The target is arsenate reductase (glutaredoxin) from unclassified Bacteroidota.

Target sequence: MVTIYHNPRCKKSREGLEYLKSRTSRINIREYLNDLLTSGELDEILLKSGLKPSDLVRQQEEIYKRELKGKHFTDEEWKRILLDNPRLIVRPIVVGKYRAVLAHPASRAEEVLTH

Starting binder: MTERERMMASLREIAETSRSKEEALERLKEVNKKLNSEESLKMVYEMLKAIKNDPSQDVERAREIVRRIMRQ

Co-folded model of the target and the binder:
Amino acid sequence: MVTIYHNPRCKKSREGLEYLKSRTSRINIREYLNDLLTSGELDEILLKSGLKPSDLVRQQEEIYKRELKGKHFTDEEWKRILLDNPRLIVRPIVVGKYRAVLAHPASRAEEVLTH
Amino acid sequence: MTERERMMASLREIAETSRSKEEALERLKEVNKKLNSEESLKMVYEMLKAIKNDPSQDVERAREIVRRIMRQ
């Protein structure tokens, strides 16, 4: 089973989901803007992706530009910021059994599928 | 050099030279990004999970976890 952290209003997120549907029928769709991301889910994403919390930040968001840009935060502080402001989180994030990726481009989702 | 051989060499180096729990975790995450086989991914993920869940901040605990799982 593969989980996709999805925003249906985002073209890149829709492309990632379309790619996954062509590859597997076992997809858990997490609309994390409607059903908020948990700390455990974020920890799993970070552990499986190898990314730092700051790597998950969409710097084009107005809250980033106005309130966060230019400031120093620890990894734990960034995790709190992301959980409190889920619009900041890059999408789509695809999580497999042992690996997670940002599916930019959508075909990167293949990296989480086992062969 | 095979993927498994490269992985094992990297894991040995991590167990020998990492200076902190956080450095070991970061280096293991970089190894994980390069792997393709399910067996290798499982091994490194088990290391990441075990180190993350260990309450100790002592790097030698992290090194021991890597060595133990390598021997499995």

Every structure and binding outcome here is a computer prediction, not a measurement.

What happens when the binder takes L35I, in a loop, together with E38W, in helix 3?

Result: The pair is predicted to destabilize the complex greatly, so the starting binder remains the working design. Leu35 makes a backbone hydrogen bond to target Arg99, while Glu38 forms a salt bridge with target Lys97 and rests against Tyr98 and Thr114. The variant cannot be placed reliably on the target. Trading an acid for a bulky ring may be costly, but the two substitutions cannot be judged separately.

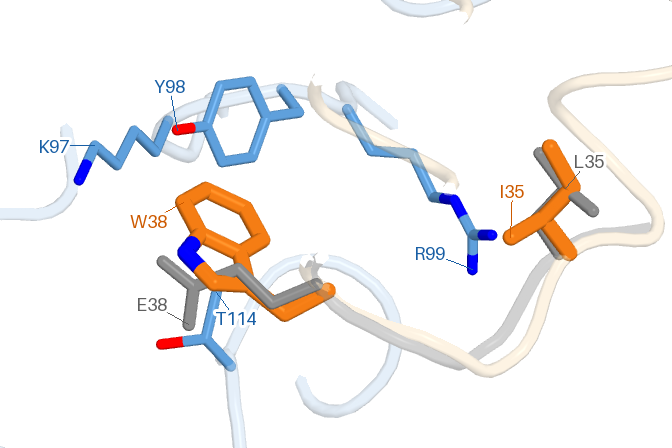
E38W and L35I laid onto the earlier pose near target Lys97, Tyr98, Arg99 and Thr114, with old side chains gray, new ones orange and target residues blue. Each close-up shows one of several predicted models, with close polar atoms joined by dashes; the text counts only contacts that most of the models share.

How does the loop substitution D54E fare?

Result: Computed binding goes down, and Asp54 stays. It has no consistent contact with the target, yet lengthening it by one carbon leaves the binder's placement uncertain. The contacts do not explain this.

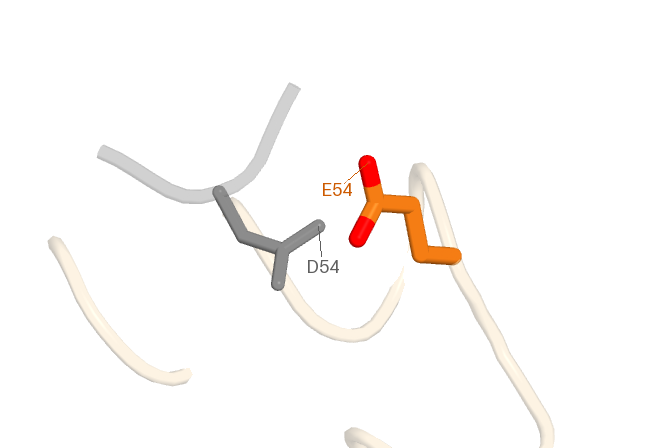
D54E laid onto the earlier pose, with no target residue close enough to draw.

What about K42Y and K49F together in helix 3?

Result: This variant comes out far behind in the prediction and is dropped. Binder Lys42 lies against target Tyr98, and binder Lys49 grazes target Leu47. With aromatic rings at both positions, no convincing bound arrangement emerges. Rigid rings may fit less well than flexible lysines, though either substitution could be responsible.

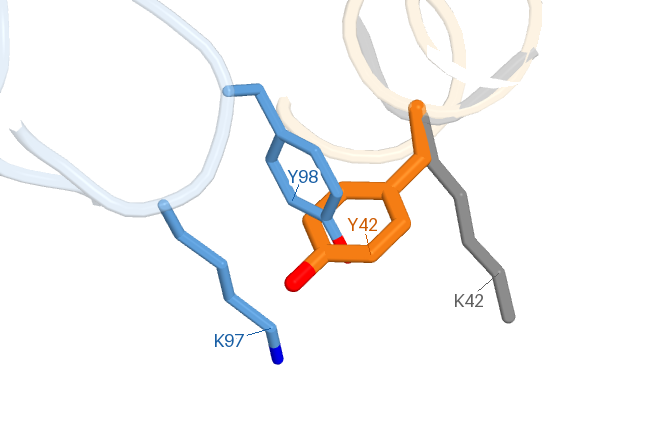
K42Y laid onto the earlier pose beside target Lys97 and Tyr98.

What does E26D do in helix 2?

Result: Computed binding is essentially unchanged, and Glu26 is retained. The glutamate has no lasting partner, and the shorter aspartate only brushes target Lys52. Binder Glu38 loses its contact with target Thr114 at no evident cost.

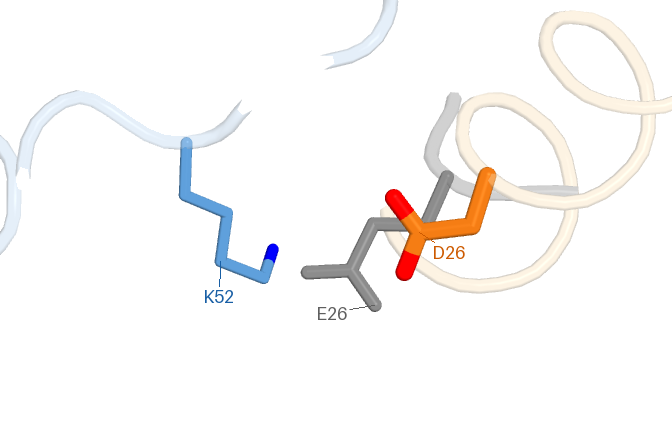
E26D with target Lys52.

How does the complex respond to K29E with N32F, both in helix 2?

Result: The pair is computed to be favorable, and both enter the working design. Binder Lys29 rested on target Gly50, whereas Glu29 only skims target Leu47. Phe32 keeps the backbone hydrogen bond that Asn32 made to target Arg99 and adds packing against Tyr98. Elsewhere, binder Glu38 parts from target Thr114. The new contact between aromatic rings is a plausible source of the gain, but this variant isolates neither substitution.

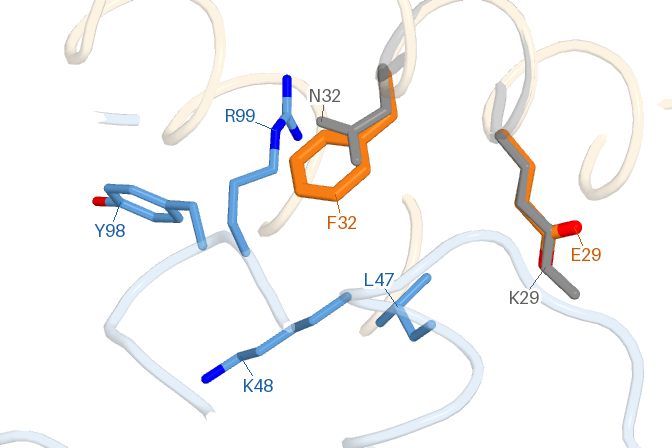
N32F and K29E, with the old binder laid onto the new pose, near target Leu47, Lys48, Tyr98 and Arg99.

What follows from K42I in helix 3?

Result: It is predicted to be very harmful, so Lys42 stays. The lysine leans on target Tyr98, while the isoleucine variant has no dependable placement. Lysine's long, flexible chain and positive tip may suit an aromatic ring in a way that a short, branched hydrocarbon does not.

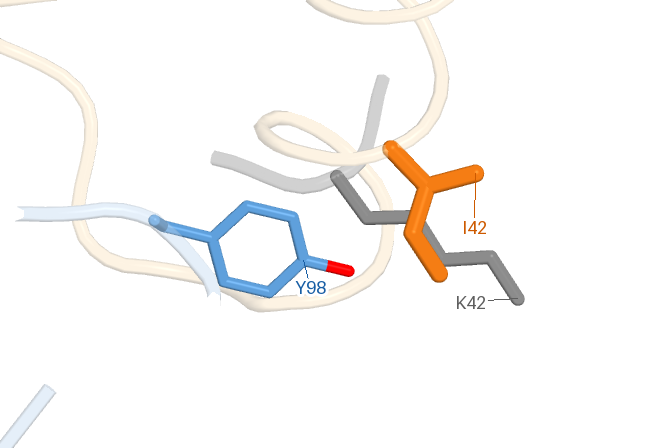
K42I with target Tyr98.

What is the effect of E16K in helix 1?

Result: Computed binding goes down sharply, and the substitution is discarded. Glu16 does not steadily touch the target, yet with lysine the binding geometry becomes uncertain. Reversing the charge might disturb the binder's own electrostatics, but the contacts offer no explanation.

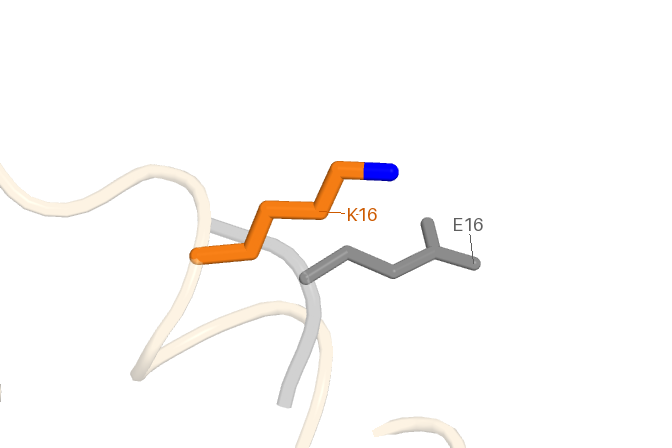
E16K laid onto the earlier pose, with no target residue near enough to show.

How does L41R, in helix 3, turn out?

Result: It is predicted to stabilize the complex and joins the working design. Leu41 sat against target Tyr98 and His115. Arg41 instead hydrogen bonds to the target backbone at Lys48 and Tyr98, and lies against Arg99 despite their shared positive charge. Arginine's reach and its ability to donate hydrogen bonds to backbone carbonyls probably outweigh that repulsion.

The binder also shifts on the target. Its Tyr45 now touches and hydrogen bonds to target Glu44, and its Asn36 takes over from Leu35 in the backbone hydrogen bond to target Arg99. Some of the gain may come from this rearrangement.

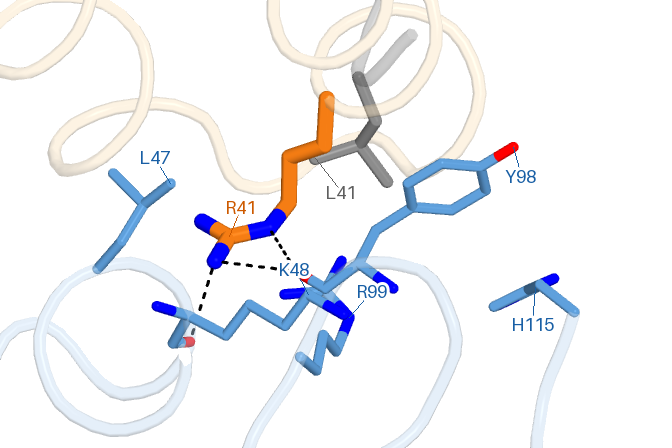
L41R among target Leu47, Lys48, Tyr98, Arg99 and His115.

What if helix 3 carries both E38L and Y45N?

Result: The combination is computed to be highly unfavorable and is not kept. In the working design, Glu38 now forms a salt bridge with target Arg99 and contacts Tyr98 and His115. Binder Tyr45 hydrogen bonds to target Glu44 and spreads over Glu44, Leu47, Lys48 and Tyr98. The variant finds no well-defined fit. Leucine cannot make the salt bridge and asparagine covers much less surface, so either or both could account for the loss.

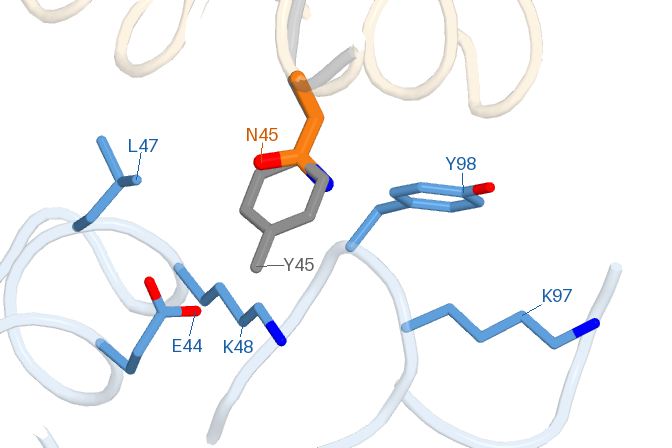
Y45N laid onto the earlier pose near target Glu44, Leu47, Lys48, Lys97 and Tyr98.

And Y45R on its own?

Result: The variant falls far behind in the prediction, and Tyr45 remains. Arginine could in principle pair with target Glu44, but no reliable complex takes shape. The tyrosine's site also includes target Leu47, Lys48 and Tyr98, and seems to prefer a broad, neutral ring with a polar tip. That reading also fits the variant containing Y45N.

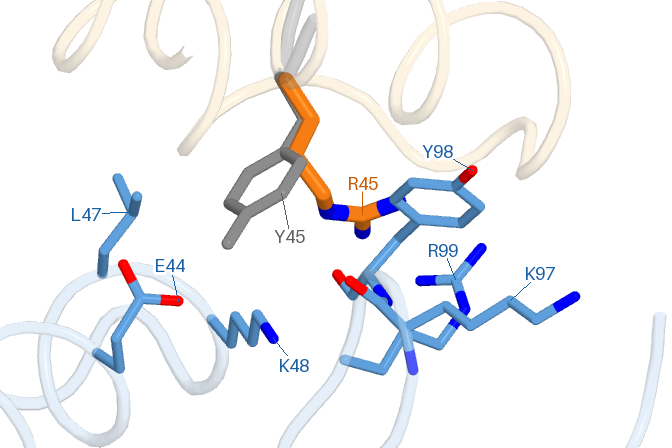
Y45R laid onto the earlier pose near target Glu44, Leu47, Lys48, Lys97, Tyr98 and Arg99.

What comes of S37A, in the loop before helix 3?

Result: It is predicted to be harmless but brings no gain, so Ser37 stays. Serine and alanine both make only glancing contact with target Arg99, which suggests that the hydroxyl contributes little.

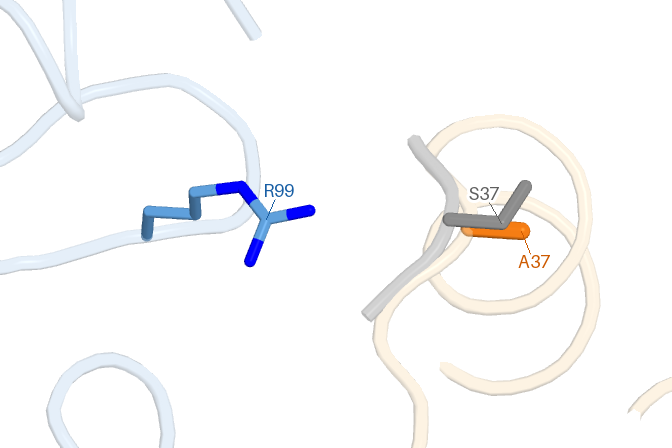
S37A with target Arg99.

How does R41Y compare with the working design?

Result: Tyrosine here is predicted to destabilize the complex severely and is rejected. Binder Arg41 reaches from helix 3 to the backbone of target Lys48 and Tyr98, while the tyrosine variant has no clear binding position. Size alone appears insufficient, since a rigid ring with a hydroxyl cannot reproduce arginine's hydrogen bonding pattern.

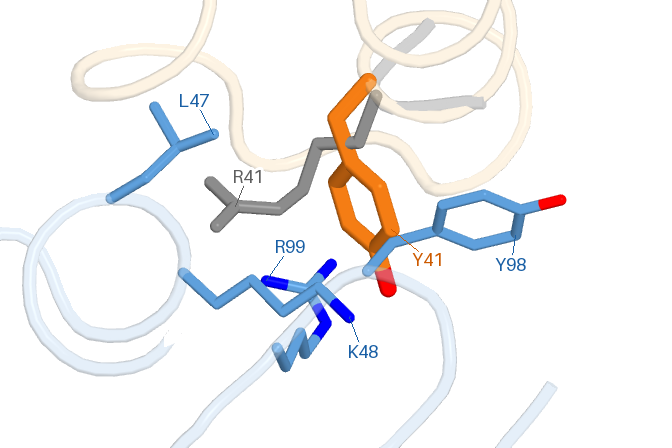
R41Y laid onto the earlier pose near target Leu47, Lys48, Tyr98 and Arg99.

What does R41A do at the same position?

Result: Computed binding goes down steeply, and Arg41 is kept. Alanine removes the positive charge beside target Arg99, but also the side chain that packs there and bonds to the target backbone, and the binder's position becomes doubtful. With leucine, tyrosine and alanine all trailing arginine, those hydrogen bonds look important.

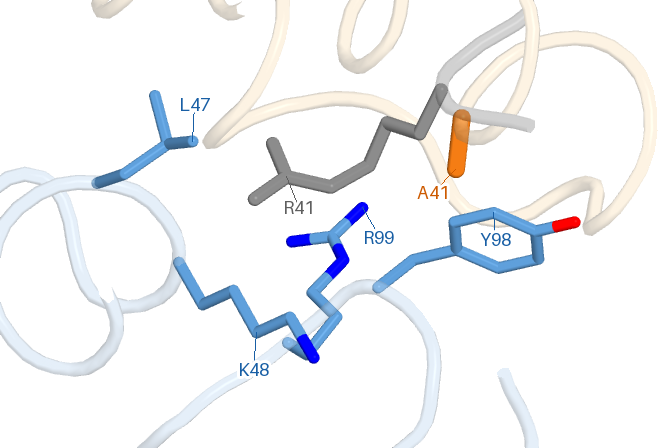
R41A with target Leu47, Lys48, Tyr98 and Arg99.

What happens with K42F, one residue along helix 3?

Result: This substitution is computed to be strongly unfavorable and is set aside. Binder Lys42 contacts target Tyr98, and although phenylalanine might seem a natural partner for that ring, no trustworthy arrangement results. Like K42I and the pair containing K42Y, this suggests a need for lysine's charge or flexibility.

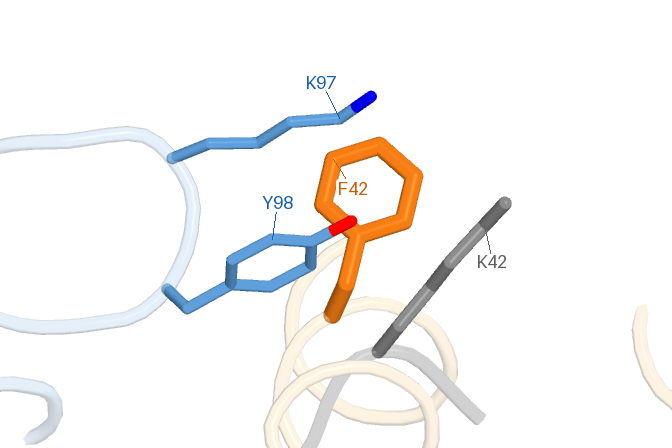
K42F beside target Lys97 and Tyr98.

What about E29K, which restores the starting residue in helix 2?

Result: Computed binding goes up, and Lys29 returns to the working design. Glutamate and lysine both rest against target Leu47, so the visible difference lies elsewhere: binder Lys49 gains a salt bridge with target Glu44. The benefit may therefore be indirect. It also hints that K29E was not what helped in its earlier pairing with N32F, although the pose has shifted since then.

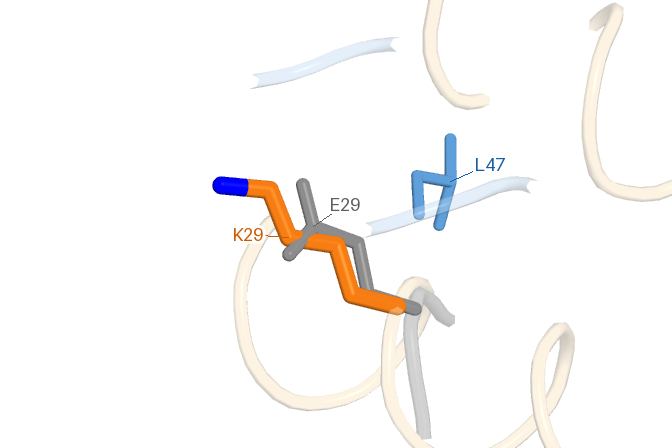
E29K with target Leu47.

Does M47I, in helix 3, change the prediction?

Result: The variant comes out about level, and the binder keeps Met47. Neither side chain engages the target consistently, so this exchange of hydrophobic residues probably leaves the interface alone.

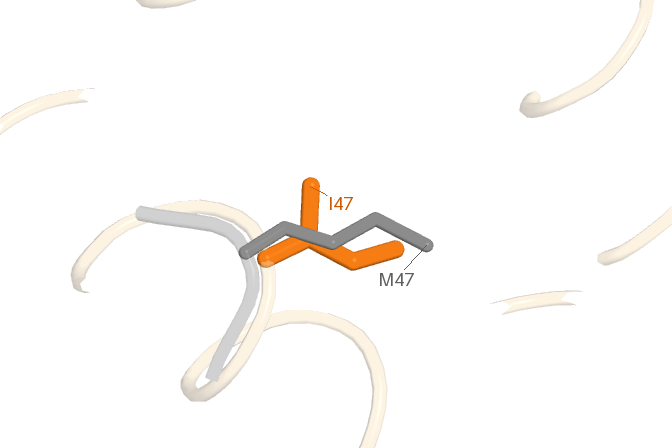
M47I, with no target residue close enough to draw.

What does the charge reversal E64R do in helix 4?

Result: It is predicted to be roughly neutral, and Glu64 stays. Neither glutamate nor arginine has a regular partner on the target, consistent with a position outside the interface.

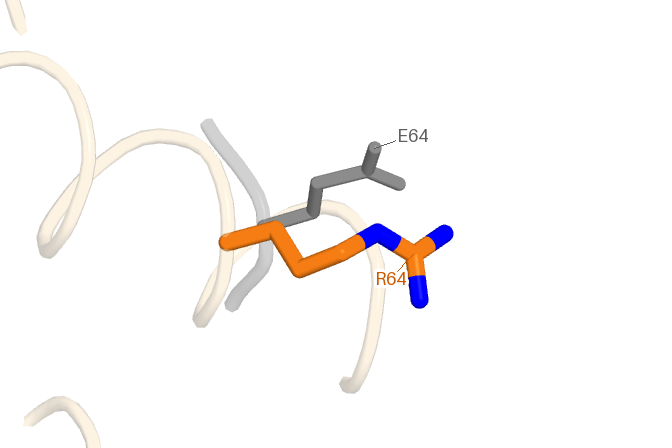
E64R, with no target residue near enough to show.

The best design overall differs from the start by N32F and L41R. It comes out far ahead of the starting binder in the prediction, and its interface is modelled with confidence.

Final binder: MTERERMMASLREIAETSRSKEEALERLKEVFKKLNSEESRKMVYEMLKAIKNDPSQDVERAREIVRRIMRQ

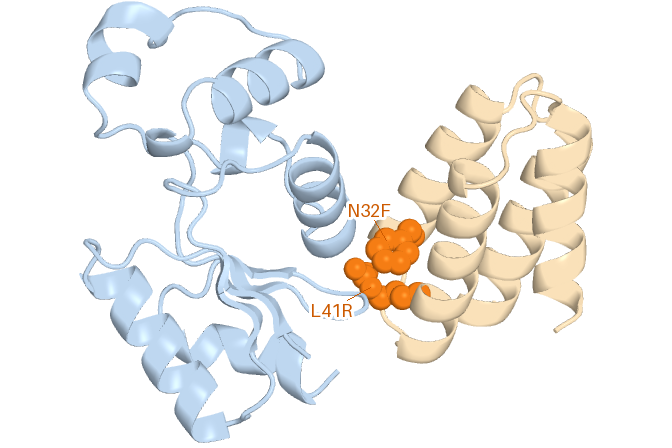
The whole final complex, with the target pale blue, the binder pale orange and the side chains changed by N32F and L41R as orange spheres.

What does this target want from a binder?

The predictions favor a binder whose helices 2 and 3 cover target Glu44, Leu47 and Lys48 along with the loop residues Tyr98 and Arg99. Binder position 41 does best with arginine, which is long enough to hydrogen bond to the target backbone. Position 45 favors tyrosine, combining broad packing with a hydrogen bond to target Glu44, and position 42 favors lysine against target Tyr98. Phenylalanine at 32 spans target Leu47 and Tyr98, though it was never tested alone.

Around these, the favored design pairs opposite charges: binder Glu38 with target Arg99, and binder Lys49 with target Glu44. Both binder residues were replaced only alongside another substitution, so their individual worth is uncertain. Lysine is preferred to glutamate at binder position 29, and the binder's loop adds a backbone hydrogen bond from Asn36 to target Arg99.

The predictions argue against leucine, tyrosine or alanine at binder position 41, isoleucine or phenylalanine at 42, and giving up the tyrosine at 45. Positions with little or no target contact offer no computed gain in these variants, and E16K and D54E show that changing them can still carry a predicted cost.